Target, the UPF0102 protein Q428_03345 from Clostridia: MLSRNEVGKFGEKLACDFLIKNGYTILERNFRTRHGEIDIIAKDSDFIAFVEVKTRRSIKFGHPREAVDYFKQTKIKNIAIVYLSRAKLKNLNLRFDVVDIILDNDDKTKSITIIKNAF

Starting minibinder, 75 residues: EELEDLTLKIVAYEPLDDDDDDDDEEVLALGELYDKNGKLLQTMVATVRRNKKTGKFTNIGSFKKFFEKNLKKLR

The binder's third strand pairs with the backbone of target Asn91, Leu92 and Leu94. Its first two strands cover the target helix running through Lys77, Ile81 and Ser85, while its own helix reaches target Asn93.

All structures and outcomes here are computed, and none has been tested experimentally. Each step edits the template, meaning the best binder so far.

## Step 1

How should F66S+N70E rank against the template in binding the target?

Prediction: Below it. Binder Phe66 lies against target Asn91, Leu92 and Asn93, whereas the small serine only grazes Asn91. Glu70 also loses Asn70's hydrogen bond to target Asn93. Either loss could be responsible.

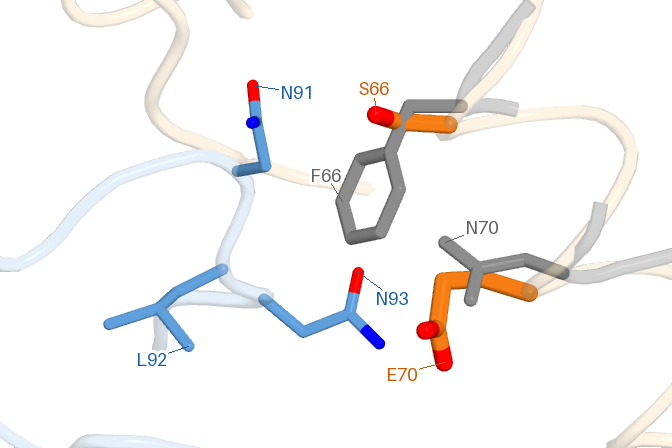
F66S+N70E near target Asn91, Leu92 and Asn93, with old side chains gray, new ones orange and target residues blue. The close-ups each come from a single predicted structure, whose polar contacts are dashed; some don't hold up in repeat predictions, and the text doesn't count them.

## Step 2

If built, would L16N+M44N beat the template?

Prediction: Probably not; it would fall short. Binder loop position 16 skims target Ser85 either way. On the third strand, Asn44 adds hydrogen bonds to target Asn93 and the Leu92 backbone, but binder Gln42 loses its hold on Asn93. The new bonds may merely displace existing contacts.

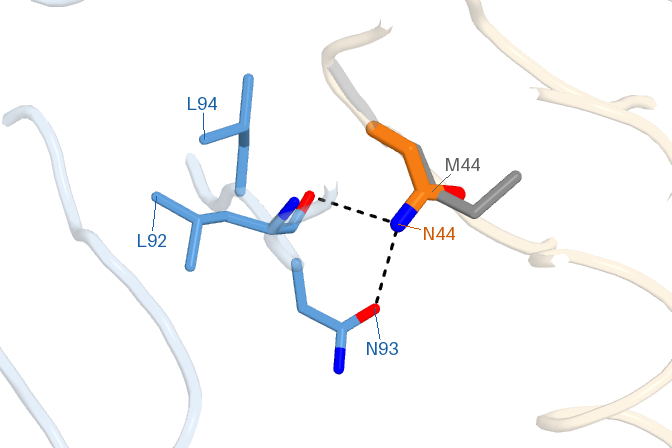
M44N beside target Leu92, Asn93 and Leu94.

## Step 3

After A46G+F66K, does the binder attach better?

Prediction: No, about as before. Binder position 46 remains marginal. Lys66 covers less than phenylalanine but packs against and hydrogen-bonds to target Asn91, which may compensate.

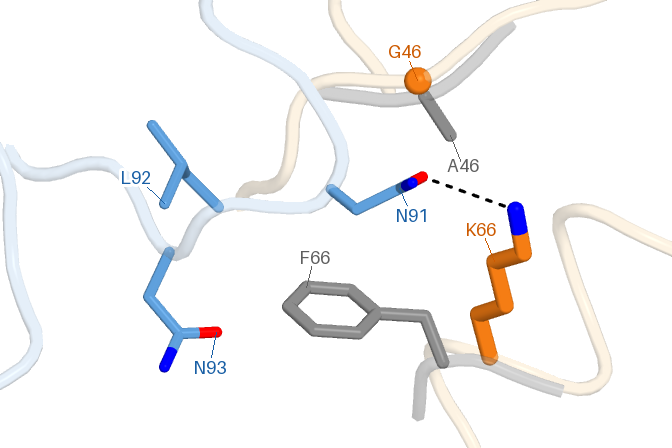
A46G+F66K near target Asn91, Leu92 and Asn93.

## Step 4

How does F67A compare with the template?

Prediction: It probably outperforms it. Neither side chain at this binder helix position touches the target steadily, and binder Gln42 loses packing on target Asn93, so the contacts do not explain the gain. F67A joins the template.

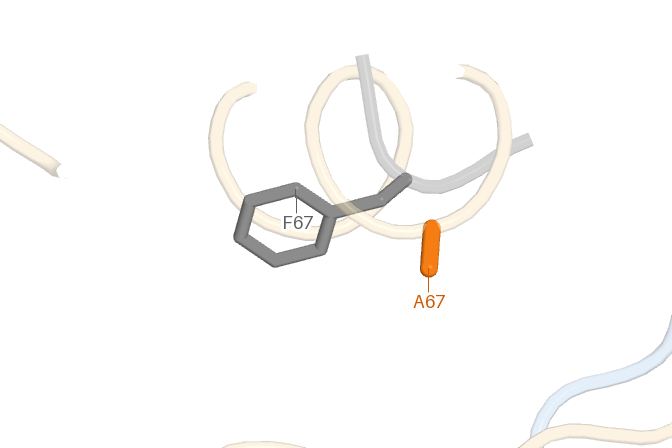
F67A, with no target residue close enough to draw.

## Step 5

Would L30G make binding worse or better?

Prediction: Much worse. Leu30, on the binder's second strand, rests on target Lys77, Leu94 and Phe96. With glycine, no reliable bound arrangement emerges. Removing the side chain probably leaves a hydrophobic hollow unfilled and may loosen the strand.

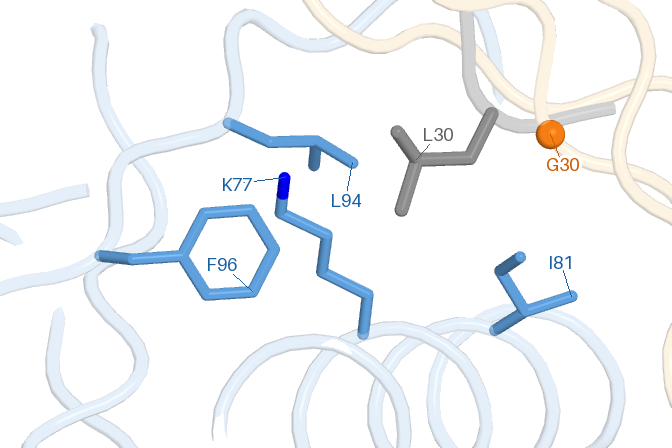
L30G facing target Lys77, Ile81, Leu94 and Phe96.

## Step 6

Is A29G expected to strengthen or weaken binding?

Prediction: Neither. Alanine and glycine both only brush target Ile81, so this methyl group seems dispensable. The template keeps Ala29.

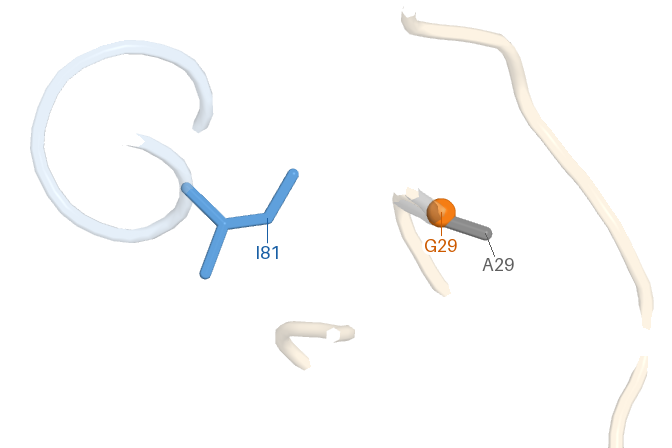
A29G near target Ile81.

## Step 7

Where should Y13H rank against the template?

Prediction: Level with it. Either ring on the binder's first strand makes only glancing contact with target Ile81, suggesting little is at stake. Tyr13 stays.

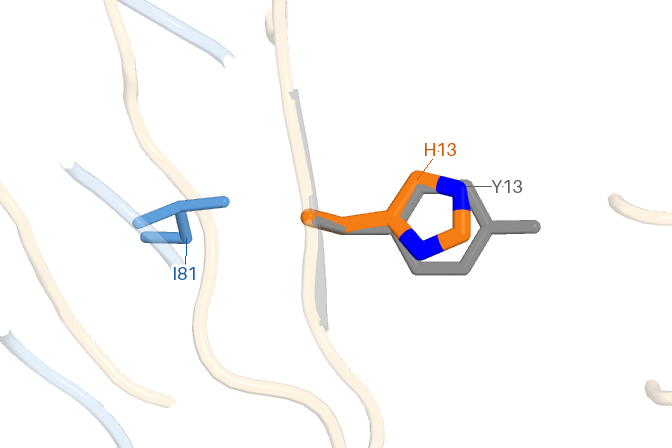
Y13H near target Ile81.

## Step 8

Would a V45I variant beat the template?

Prediction: Probably not; it would fall far short. Binder Val45 nestles among target Leu84, Lys90, Leu92 and Leu94 while its backbone bonds to Asn91 and Leu92. Isoleucine keeps all this and reaches Leu89, but binder Ala12 loses target Ile81. The extra carbon may crowd a snug pocket and shift the binder.

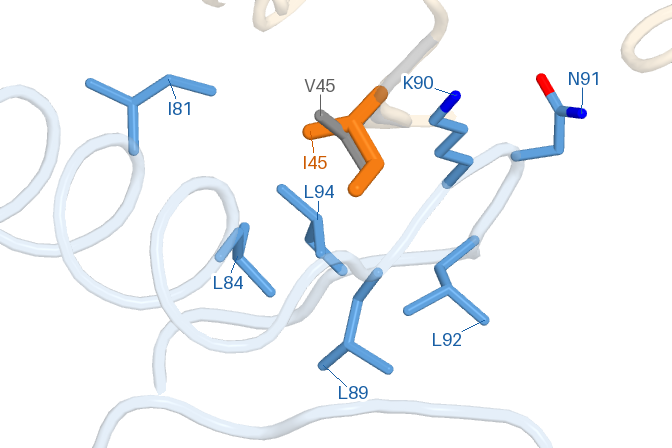
V45I among target Leu84, Leu89, Lys90, Leu92 and Leu94.

## Step 9

Does the binder attach better after L16I?

Prediction: No, much as before. The binder loop gives up only a faint touch on target Ser85, apparently of little value. Leu16 stays.

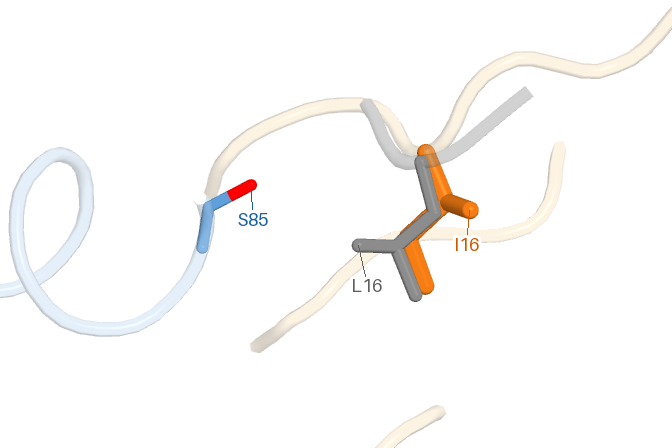
L16I near target Ser85.

## Step 10

How does V45L+N70S affect the binder?

Prediction: It probably underperforms the template by a wide margin. Binder Ser70 preserves the hydrogen bond to target Asn93, and Leu45 extends to target Leu89 as isoleucine did. That parallel suggests crowding at position 45, though the edits are not tested separately.

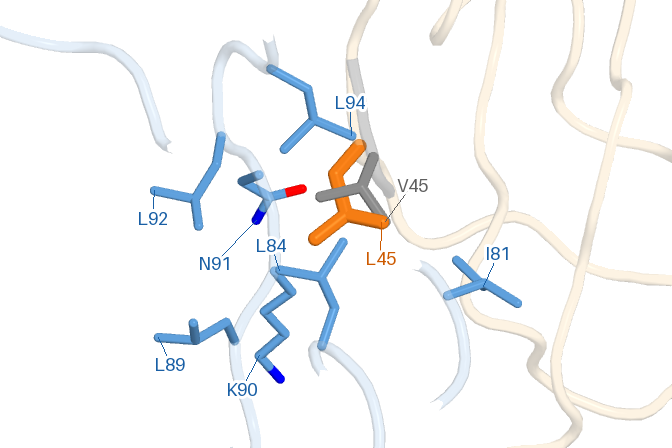
V45L among target Leu84, Leu89, Lys90, Leu92 and Leu94.

## Step 11

Hypothetically, does L30F help or hurt binding?

Prediction: It hurts greatly. The binder no longer settles convincingly on the target. A rigid ring may be too bulky for leucine's place against target Lys77, Leu94 and Phe96. Together with the glycine result, this suggests a narrow size window.

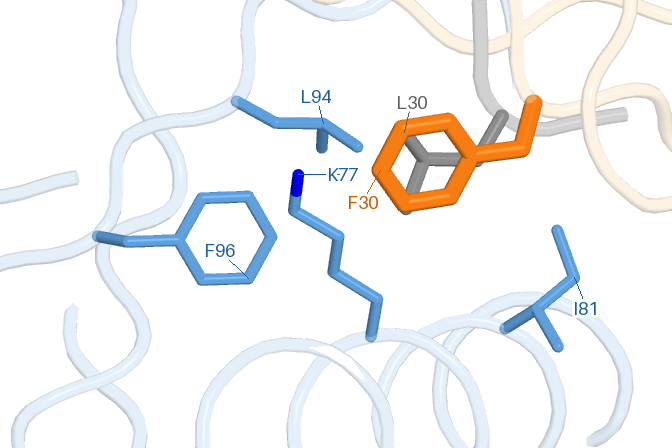
L30F facing target Lys77, Ile81, Leu94 and Phe96.

## Step 12

Should L30I+M44Y strengthen or weaken binding?

Prediction: Strengthen it. Binder Ile30, leucine's size but branched nearer the backbone, keeps target Leu94 and trades Lys77 and Phe96 for Ala80, Ile81 and Leu84. Tyr44 lies along target Asn91, Leu92 and Asn93, where methionine made little contact. Either closer fit could explain the gain, and both edits enter the template.

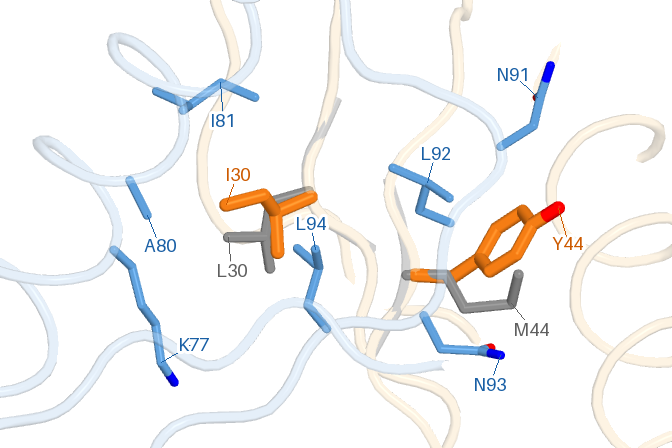
L30I+M44Y against target Ala80, Ile81 and Asn91 through Leu94.

## Step 13

How should V11E rank against the template?

Prediction: Below it. Binder Val11 packs against target Lys77. Glutamate keeps that contact and adds a salt bridge, but binder Asn70 loses its hydrogen bond to target Asn93. An exposed charge pair may not repay that loss, or the loss of valine's preference for strands.

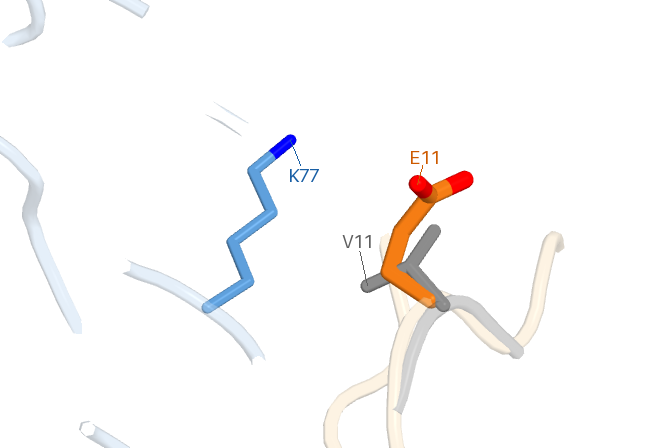
V11E beside target Lys77.

## Step 14

If made, would A12D+N70H outdo the template?

Prediction: Probably not; it would trail badly. Binder position 12 swaps target Ile81 for Asn78, His70 lets go of target Asn93, and binder Ile30 loses target Leu84. A charge beside hydrophobic Ile81 is plausibly costly, but the blame cannot be assigned to one edit.

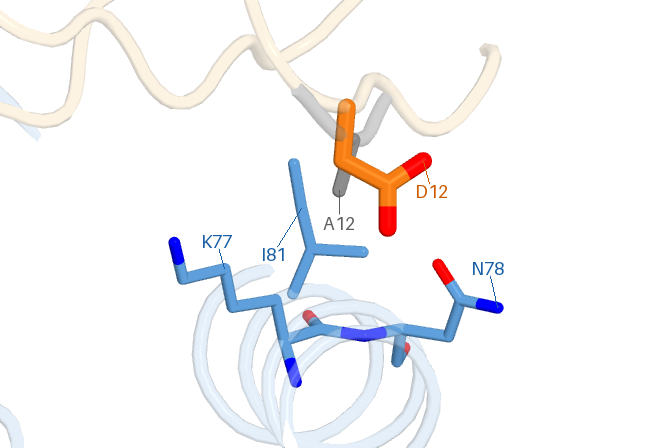
A12D near target Lys77, Asn78 and Ile81.

## Step 15

After Q42L, does the binder attach better?

Prediction: Yes, it does. On the binder's third strand, Gln42's hydrogen bond to target Asn93 gives way to leucine packing against the same residue. Covering this surface may be worth more than a bond for which water competes. Q42L joins the template.

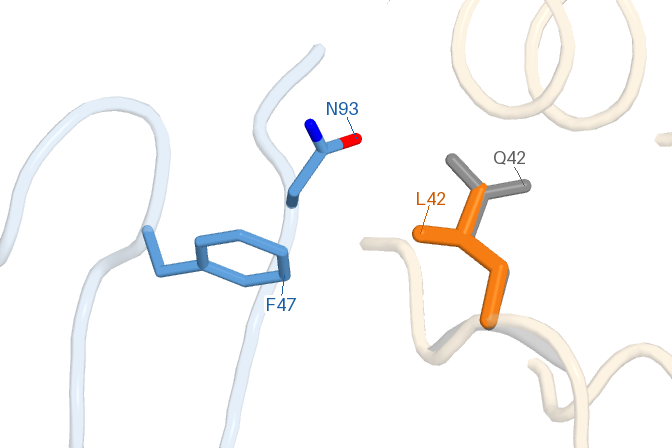
Q42L near target Phe47 and Asn93.

## Step 16

How does Y44R measure up to the template?

Prediction: It probably underperforms. Binder Arg44 still lies against target Leu92 and Asn93, and adds hydrogen bonds to Asn93 and the Asn91 backbone. However, binder Glu14 loses target Ile81, and binder Leu74 loses target Phe47. Tyrosine's flat ring may seat the binder better than a flexible, charged chain, so it stays.

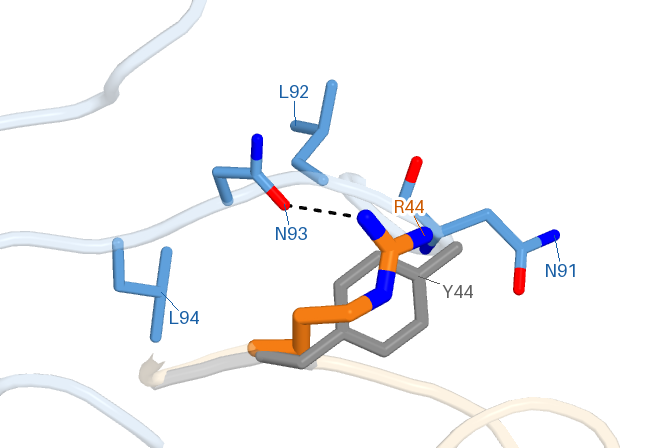
Y44R along target Asn91, Leu92, Asn93 and Leu94.

## The final design

The best design carries L30I+Q42L+M44Y+F67A and is predicted to bind far better than the start, with a confidently modelled interface.

Final sequence: EELEDLTLKIVAYEPLDDDDDDDDEEVLAIGELYDKNGKLLLTYVATVRRNKKTGKFTNIGSFKKFAEKNLKKLR

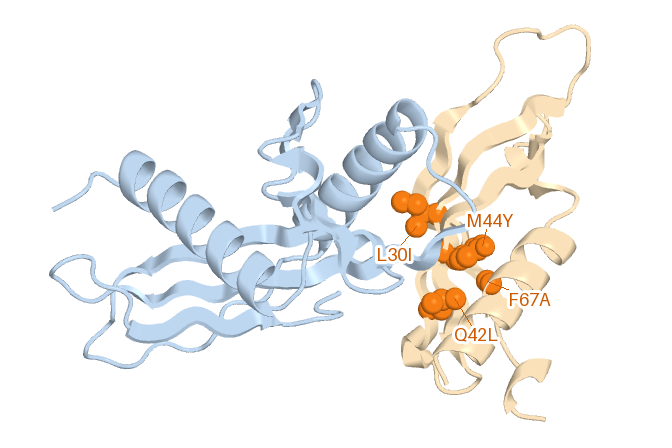
The final complex, with the target pale blue, the binder pale orange and side chains changed from the start as orange spheres.

## What this target wants

The predictions favor backbone pairing from binder Thr43 and Val45 to the target's Asn91–Leu94 stretch, supported by closely fitted hydrophobic side chains. Position 45 does best with valine, since both variants with a larger residue fare much worse. Position 30 suits leucine or isoleucine, and neither glycine nor phenylalanine. Binder Ala12, Glu14 and Leu28 cover target Ile81, while Val11 and the Glu32 salt bridge engage target Lys77.

Along target Asn91 to Asn93, the predictions favor packing from binder Leu42 and Tyr44 over extra hydrogen bonds. Binder Leu74 adds contact with target Phe47, and alanine is preferred to phenylalanine at 67 for reasons the contacts leave open. Positions 13, 16 and 29 tolerate the modest changes tried singly. Avoid acidic residues at 11 and possibly 12, and do not assume that an added contact improves predicted binding, since it often comes with a loss elsewhere.